# Designing a minibinder against spider mite dUTPase

An isoleucine on a β-strand offers a hydrophobic side chain amid the asparagines and lysines of this binding site. It belongs to the target, deoxyuridine 5'-triphosphate nucleotidohydrolase (dUTPase) from the spider mite family Tetranychidae. The binder is a helical protein of 91 residues.

Target sequence: MISALYFTKCYVDVTTPDRATARSIGFDLSSYEDLVLQPQKIAVVKTGITVKPPDGTYVRLASRSGLASKGIVVQGGVIDPDYTGEIKVILQNFSENNLIIKKGMRIAQMIIEKAEIPHLVELSKLPSTPLEEHADNRGERGFGSSGI

Starting binder sequence: QLLTDIELFDHIADEFVESGPEYTPGEMFQNFIDKHGDRMTPDQLAFVRKNKERFKDDPNWRDDVLDFLYDLFKELLDDLDADEEDRRRRQ

Predicted complex (target, then binder):
């Protein structure tokens, strides 16, 4: 079975997500907006992309190292696998300089990560061992538990 | 105290943000000169006035001023050149 990230484009002239090399973990996401991100400000930036990740995974939006080294950081970034809307990137400028963002500029990356979505179960007390591993010696159940 | 070139460029970007689409480019640049002129060197003031004239009759001035700002920060900051090289390597 081939693992695939499916995507759609919300608008005309949306930049296609791309990997830098065949072995790159992330897909680059580009801005669909022009804006000035001022020092110490946060912006929510459209990408024009919707995604469907492989079963058992979710998309994590991560900073690009070049921008992060200049104080431009992706905030949040957990995209639930059932989210069908446009991916938007929350960028924060921790630097003292304006960042000029143009449409098509790569502002983040998508990383496809495995994650469990377990049921949440309340107990009055946590067990000393895993719940599914209570097996003991064979003879515990009968009156002859010490042997048989 | 006189502005450094980086401070000058940052303040122009701030004025661009403060100037909505209802402004003219002449108004934006003149407002900038009015606010910061006593902190500019003669060369900085000449630079700002030159660009005021460049854009004053430009019907697409907001897009063109944004491109100007992008290029200005790119030329001043070597890290933008590094990002461009990274893009070329990724092709």
């Amino acid at each position: 079975m081939i693992s695939a990230l499916y995507f759609t484009k919300c608008y005309v002239d949306v930049t296609t997500p791309d990997r830098a090399t065949a072995r790159s973990i992330g897909f680059d996401l580009s801005s669909y907006e022009d804006l000035v991100l001022q020092p110490q400000k946060i912006a929510v930036v459209k990408t024009g992309i919707t995604v469907k990740p492989p079963d058992g995974t979710y998309v994590r939006l991560a900073s690009r190292s070049g921008l992060a080294s200049k104080g431009i950081v992706v905030q949040g970034g957990v995209i639930d696998p059932d989210y069908t809307g446009e991916i938007k990137v929350i960028l924060q400028n921790f630097s003292e300089n304006n960042l000029i963002i143009k449409k098509g500029m790569r502002i983040a990356q998508m990383i496809i990560e495995k994650a469990e979505i377990p049921h949440l179960v309340e107990l009055s007390k946590l067990p000393s061992t895993p719940l599914e591993e209570h097996a003991d010696n064979r003879g515990e159940r009968g009156f002859g538990s010490s042997g048989i | 105290q006189l502005l450094t070139d980086i401070e000058l460029f940052d303040h122009i970007a701030d004025e661009f943000v403060e100037s909505g689409p209802e402004y003219t480019p002449g108004e934006m640049f003149q407002n900038f000169i009015d606010k910061h002129g006593d902190r500019m060197t003669p060369d900085q003031l000449a630079f700002v006035r030159k660009n005021k004239e460049r854009f004053k009759d430009d019907p697409n001035w907001r897009d063109d001023v944004l491109d100007f700002l992008y290029d200005l920060f790119k030329e001043l900051l070597d890290d933008l050149d590094a990002d461009e090289e990274d893009r070329r390597r990724r092709q």

Every structure and every verdict on binding here comes from computation, not from experiment. Each mutant is made from the best design so far and compared with it.

## Helices 4 and 5

Problem: What does F73Q, in binder helix 4, do to the starting design?

Solution: Predicted affinity rises sharply. Phe73 rests against target Ile100, while Gln73 keeps that contact and also hydrogen bonds to the isoleucine's backbone, suggesting that an amide suits this strand. The pose shifts too: binder Phe9, Leu66 and Tyr70 gain contacts with target Ile100, Lys102 and Met105, respectively, while hydrogen bonds to target Asn97 and Gln38 disappear. F73Q is carried forward.

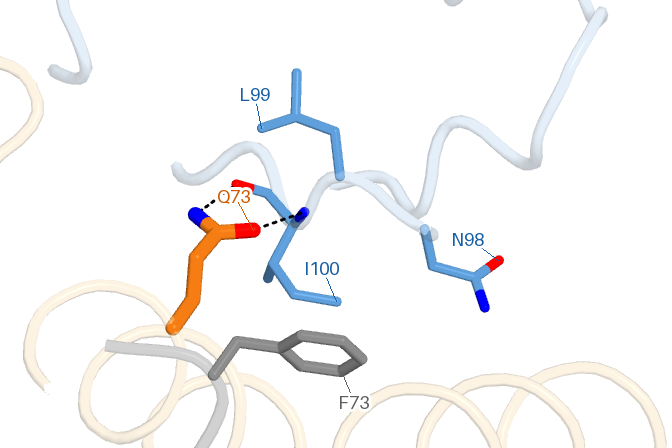
F73Q is shown with the old side chain in gray, the new one in orange, and target Asn98, Leu99 and Ile100 in blue. Dashes in these pictures mark polar contacts in a single prediction; the text follows the consensus of the predictions, so the two can differ.

Problem: How does Q73H fare together with E84D in helix 5?

Solution: This mutant is a poorer predicted binder. His73 gives up both the packing and the hydrogen bond at target Ile100 and only grazes target Asn98. Asp84 loses a marginal contact with target Arg64. Position 73 loses more, but the two effects cannot be separated, and neither mutation is kept.

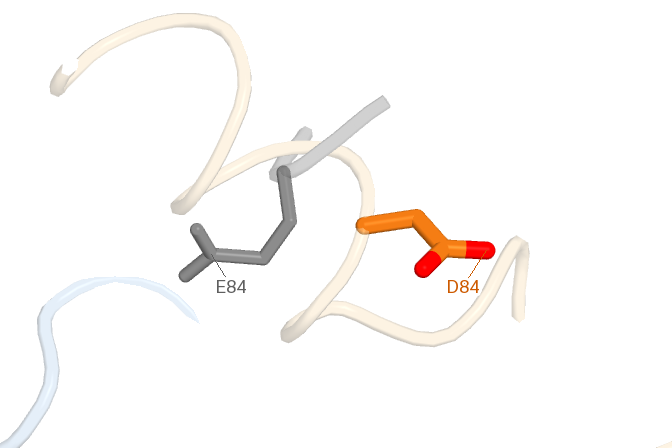
E84D is shown with the old binder overlaid on the new pose and no target residue near enough to draw.

Problem: What happens when E84Q removes a charge from helix 5?

Solution: Predicted affinity holds steady. Glu84 only brushes target Arg64, whereas Gln84 lies against target Arg106. The charge seems dispensable, but the exchange brings no advantage, so Glu84 stays.

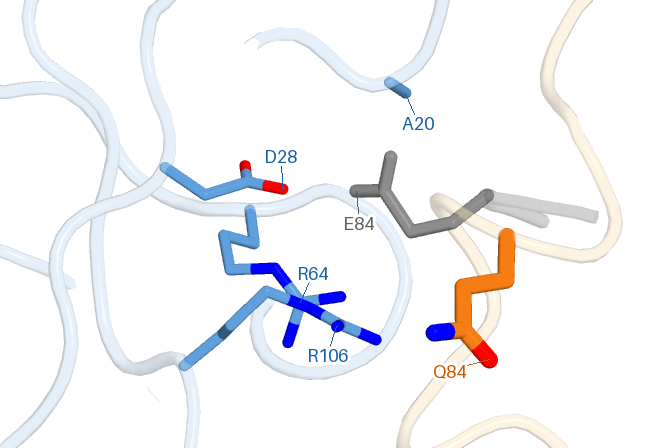
E84Q appears beside target Ala20, Asp28, Arg64 and Arg106.

## Helix 1, helix 4 and the following loop

Problem: What is the effect of F16I in helix 1?

Solution: The modelled interface deteriorates badly. Phe16 leans on target Val36, but Ile16 finds no lasting partner, and binder Leu66 also loses target Ile100 and Lys102. The shorter, branched side chain probably lacks the ring's reach. Phe16 stays.

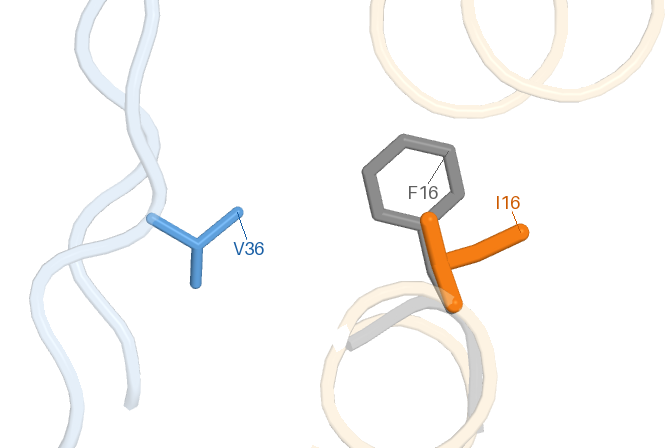
F16I is drawn with target Val36.

Problem: How does the binder respond to D67N in helix 4 plus L80V in the following loop?

Solution: Predicted binding is about the same. The salt bridge from binder Asp67 to target Lys102 becomes a hydrogen bond. Val80, like Leu80, touches target Leu67 and Lys70, and it adds target Gly66. Both positions keep their partners, which may explain the tolerance. Neither mutation is adopted.

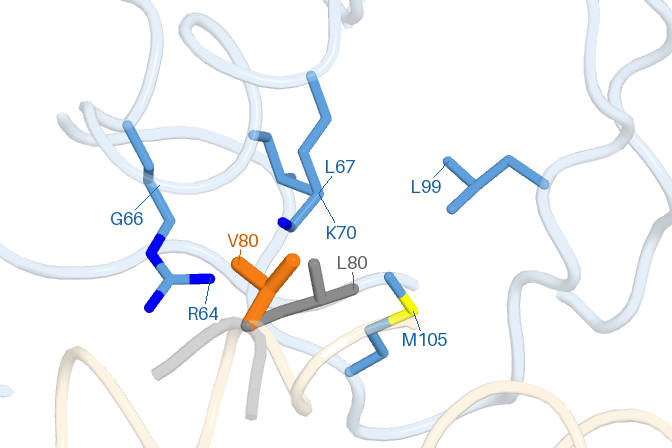
L80V sits among target residues including Gly66, Leu67 and Lys70.

Problem: What follows from combining Q73F with E84D?

Solution: Predicted affinity falls steeply. Phe73 still touches target Ile100 but cannot hydrogen bond to its backbone, and binder Phe9 and Tyr70 lose target Ile100 and Met105, respectively. Asp84 now meets target Gly66. Since F73Q alone makes a large difference, reversing it probably explains much of this loss. The pair is dropped.

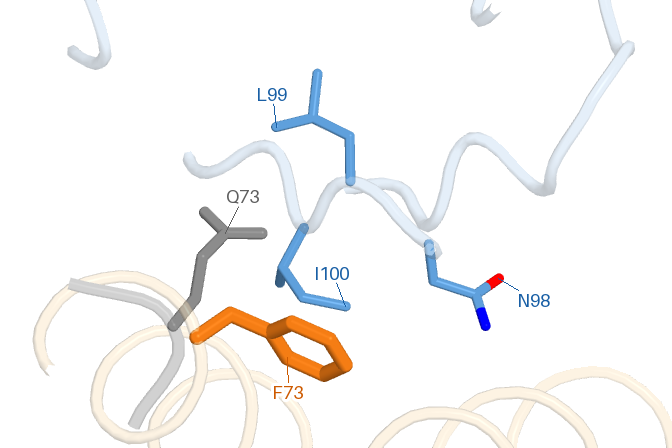
Q73F is shown beside target Asn98, Leu99 and Ile100.

Problem: What do F9A and D10Q, neighbours in helix 1, do together?

Solution: They are predicted to diminish binding greatly. Ala9 loses the ring's contact with target Ile100. Gln10 still touches target Asn97 but lacks the hydrogen bonds that tie Asp10 to the side chain and backbone of target Asn98. Binder Phe16 also leaves target Val36. Either mutation could be responsible, and both are discarded.

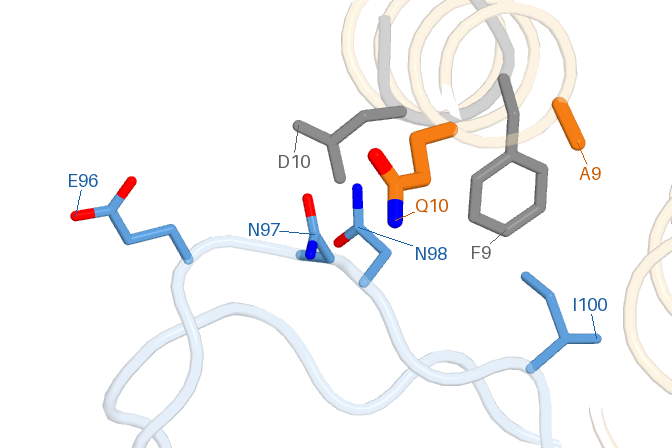
F9A and D10Q appear with target Glu96, Asn97, Asn98 and Ile100.

Problem: How does D14N in helix 1 fare alongside Q73S in helix 4?

Solution: The mutant is a comparable predicted binder. Asn14 keeps the aspartate's hydrogen bond to target Asn98 and adds one to target Gln38. Ser73 loses the backbone bond and hardly reaches target Ile100. The pose shifts, bringing a hydrogen bond from binder Asp10 to target Asn97 and a salt bridge from binder Asp78 to target Lys70. Such gains may offset the loss of Gln73. Neither mutation is kept.

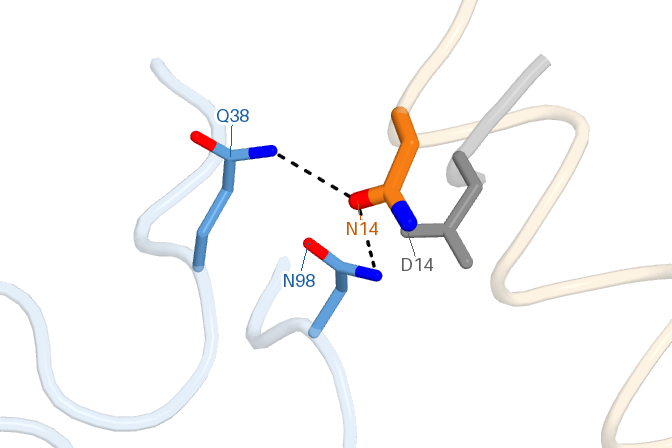
D14N is drawn with target Gln38 and Asn98.

Problem: What does Q73V do on its own?

Solution: The modelled interface deteriorates severely. The binder can no longer be placed reliably, so its new contacts are unknown. Valine cannot reproduce the side-chain hydrogen bond from Gln73 to target Ile100, and its β-branching suits helices poorly; both may contribute. Gln73 stays.

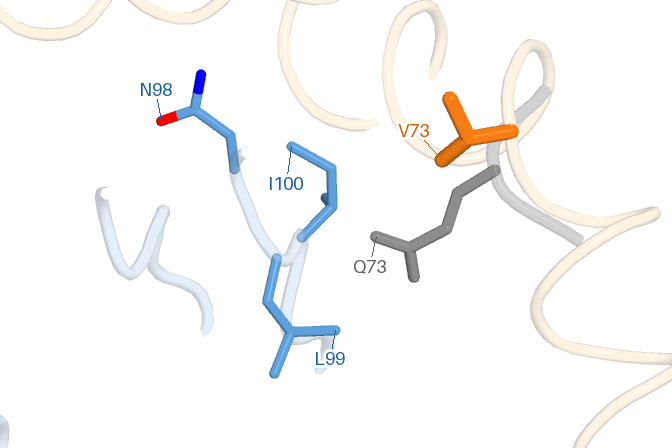
Q73V is shown with target Asn98, Leu99 and Ile100.

Problem: How does I6V in helix 1 affect the design?

Solution: Predicted affinity is essentially unchanged. Both isoleucine and valine only skim target Asn97, so the missing carbon probably has little to do at the interface. Ile6 is retained.

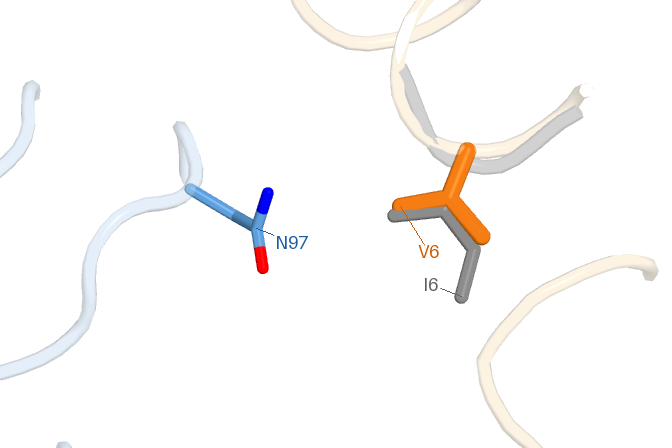
I6V appears next to target Asn97.

Problem: What results from Y70D with Q73Y, both in helix 4?

Solution: This is a far poorer predicted binder, with no dependable binding geometry. In the best design so far, Tyr70 covers target Ile100, Lys102 and Met105, and Gln73 bonds to the Ile100 backbone. A small charged aspartate and a bulky tyrosine seem ill suited to those respective roles, though their shares of the loss are unknown. Both are set aside.

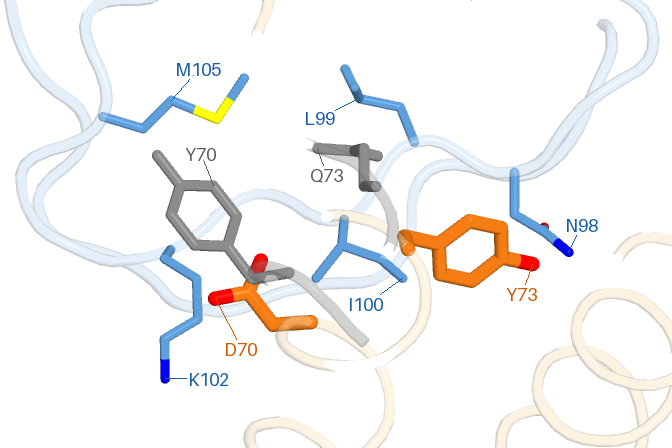
Y70D and Q73Y are drawn with target residues including Ile100, Lys102 and Met105.

## The polar side chains of helix 1

Problem: What happens when D10N swaps an acid for its amide?

Solution: The modelled interface improves. Asn10 keeps the packing against target Asn97 and the backbone-mediated hydrogen bonds with target Asn98, while its bond to the Asn98 side chain gives way to one with Asn97. Elsewhere, binder Phe9 gains target Asn98, Asp14 bonds to target Gln38 and Asp78 pairs with target Lys70, although Tyr70 leaves target Met105. Asparagine may fit because it both donates and accepts hydrogen bonds while, unlike glutamine, preserving aspartate's length. D10N is carried forward.

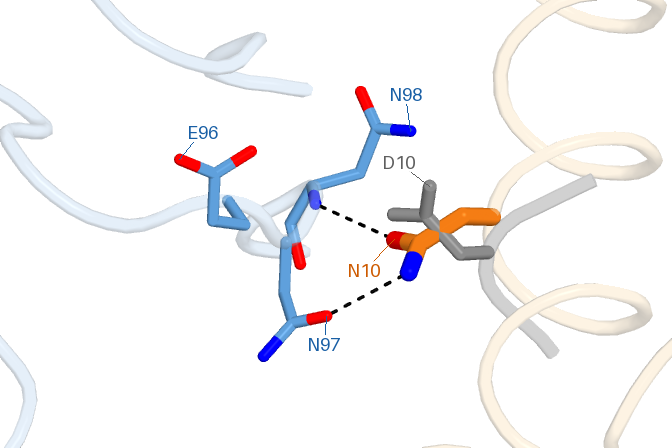
D10N is shown beside target Glu96, Asn97 and Asn98.

Problem: What does D14T do, one helical turn along?

Solution: Predicted binding stays level. Asp14 hydrogen bonds to target Gln38 and Asn98, whereas Thr14 bonds only to Asn98, and binder Phe9 loses its contact with that asparagine. The Gln38 bond therefore appears expendable. Asp14 remains.

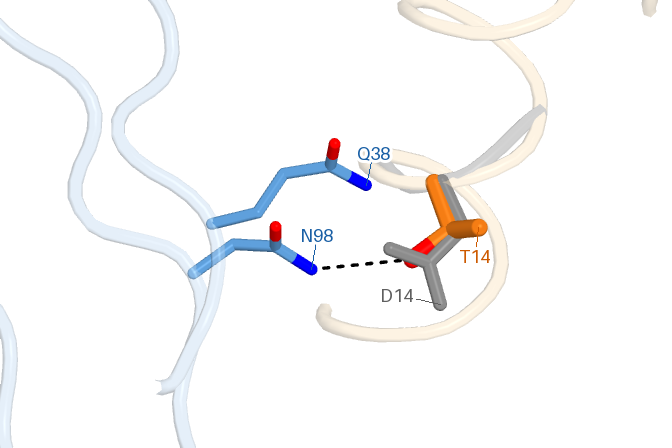
D14T appears with target Gln38 and Asn98.

## The loop and the hydrophobic faces of the helices

Problem: How does F32V in helix 2 fare with D78G in the loop after helix 4?

Solution: The pair is predicted to boost binding. Neither phenylalanine nor valine at position 32 consistently touches the target, and Gly78 gives up the aspartate's packing and salt bridge with target Lys70. The contacts do not explain the gain. Glycine might ease the loop's geometry, or valine might alter the binder's own packing, but neither is tested alone. Both are carried forward.

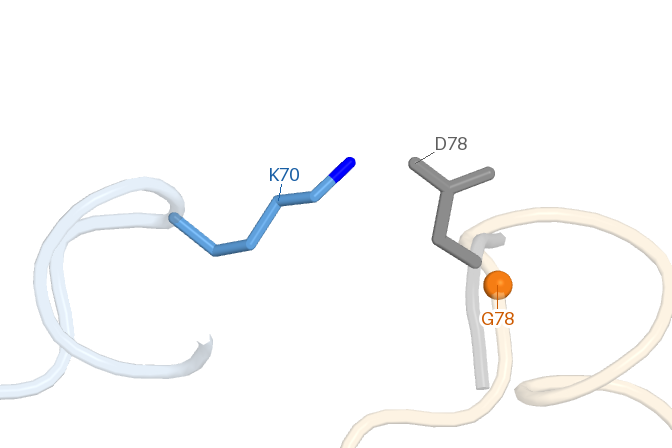
D78G is drawn with target Lys70.

Problem: What comes of F16E in helix 1 combined with L69F in helix 4?

Solution: Predicted affinity falls drastically, and no trustworthy arrangement of the complex emerges. Before mutation, binder Phe16 and Leu69 sit against target Val36 and Ile100, respectively. Glutamate would bring charge to a nonpolar contact, and phenylalanine might crowd the isoleucine, but neither explanation is isolated. The pair is rejected.

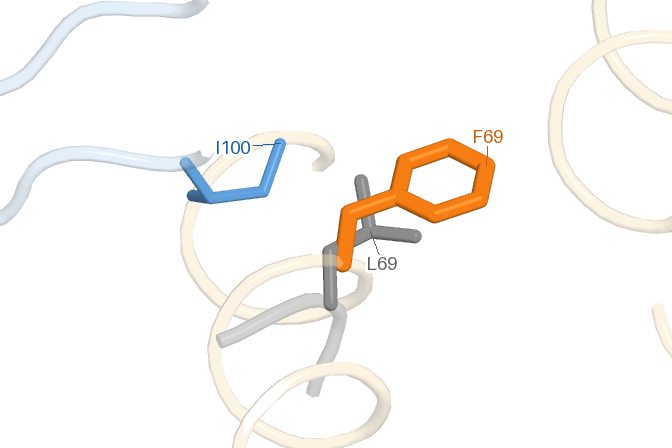
L69F is shown with target Ile100.

Problem: What is the effect of L66R in helix 4?

Solution: The modelled interface is about as good as before. Leu66 touches target Asp34, Ile100 and Lys102. Arg66 keeps only Asp34, forming a salt bridge with it, and binder Asp63 no longer sits close to that like charge. Better electrostatics may balance the lost packing. Leu66 stays.

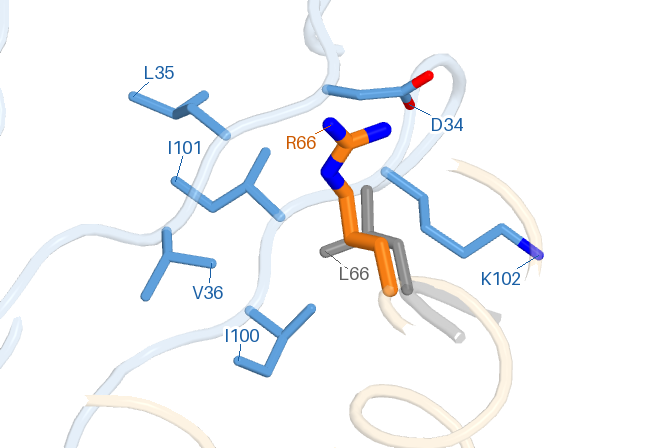
L66R sits among target residues including Asp34, Ile100 and Lys102.

## The whole interface

The best design overall carries D10N, F32V, F73Q and D78G. It is a far better predicted binder than the start, and its interface is modelled with confidence.

Final binder sequence: QLLTDIELFNHIADEFVESGPEYTPGEMFQNVIDKHGDRMTPDQLAFVRKNKERFKDDPNWRDDVLDFLYDLQKELLGDLDADEEDRRRRQ

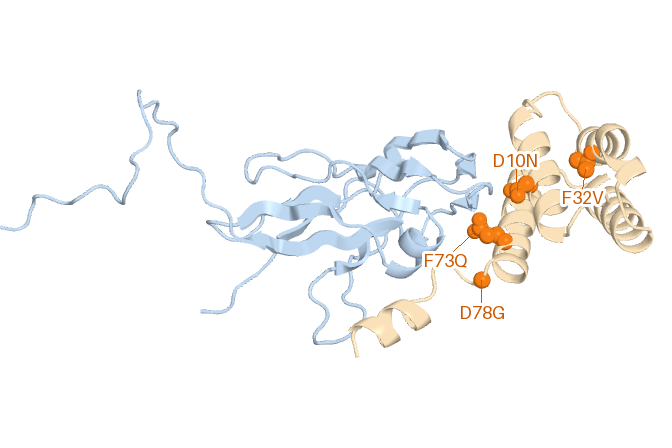
The final complex shows the target in pale blue and the binder in pale orange, with side chains that differ from the start as orange spheres.

The predictions favor a binder that surrounds target Ile100 with nonpolar surface and hydrogen bonds to the nearby backbone. Binder Phe9, Leu66, Leu69 and Tyr70 provide that surface, while Phe16 and Val17 cover target Val36. The clearest preferences, each supported by a single mutation, are glutamine at binder position 73 for the Ile100 backbone, asparagine at 10 for target Asn97 and Asn98, and phenylalanine over isoleucine at 16.

Binder positions 6, 14, 66, 67, 80 and 84 each tolerate at least one alternative in the models. Binder Asp81 and Asp83 pair with target Arg106, and Asp86 with target Arg64, but their importance is untested. A salt bridge alone is no promise of higher predicted affinity.

The predictions argue against phenylalanine or valine at binder position 73 and against trimming the ring at 16. With less certainty, because the mutations come in pairs, they also discourage other rings at 73, a tiny residue at 9, a longer one at 10, a bulkier one at 69, and acids at 16 or 70.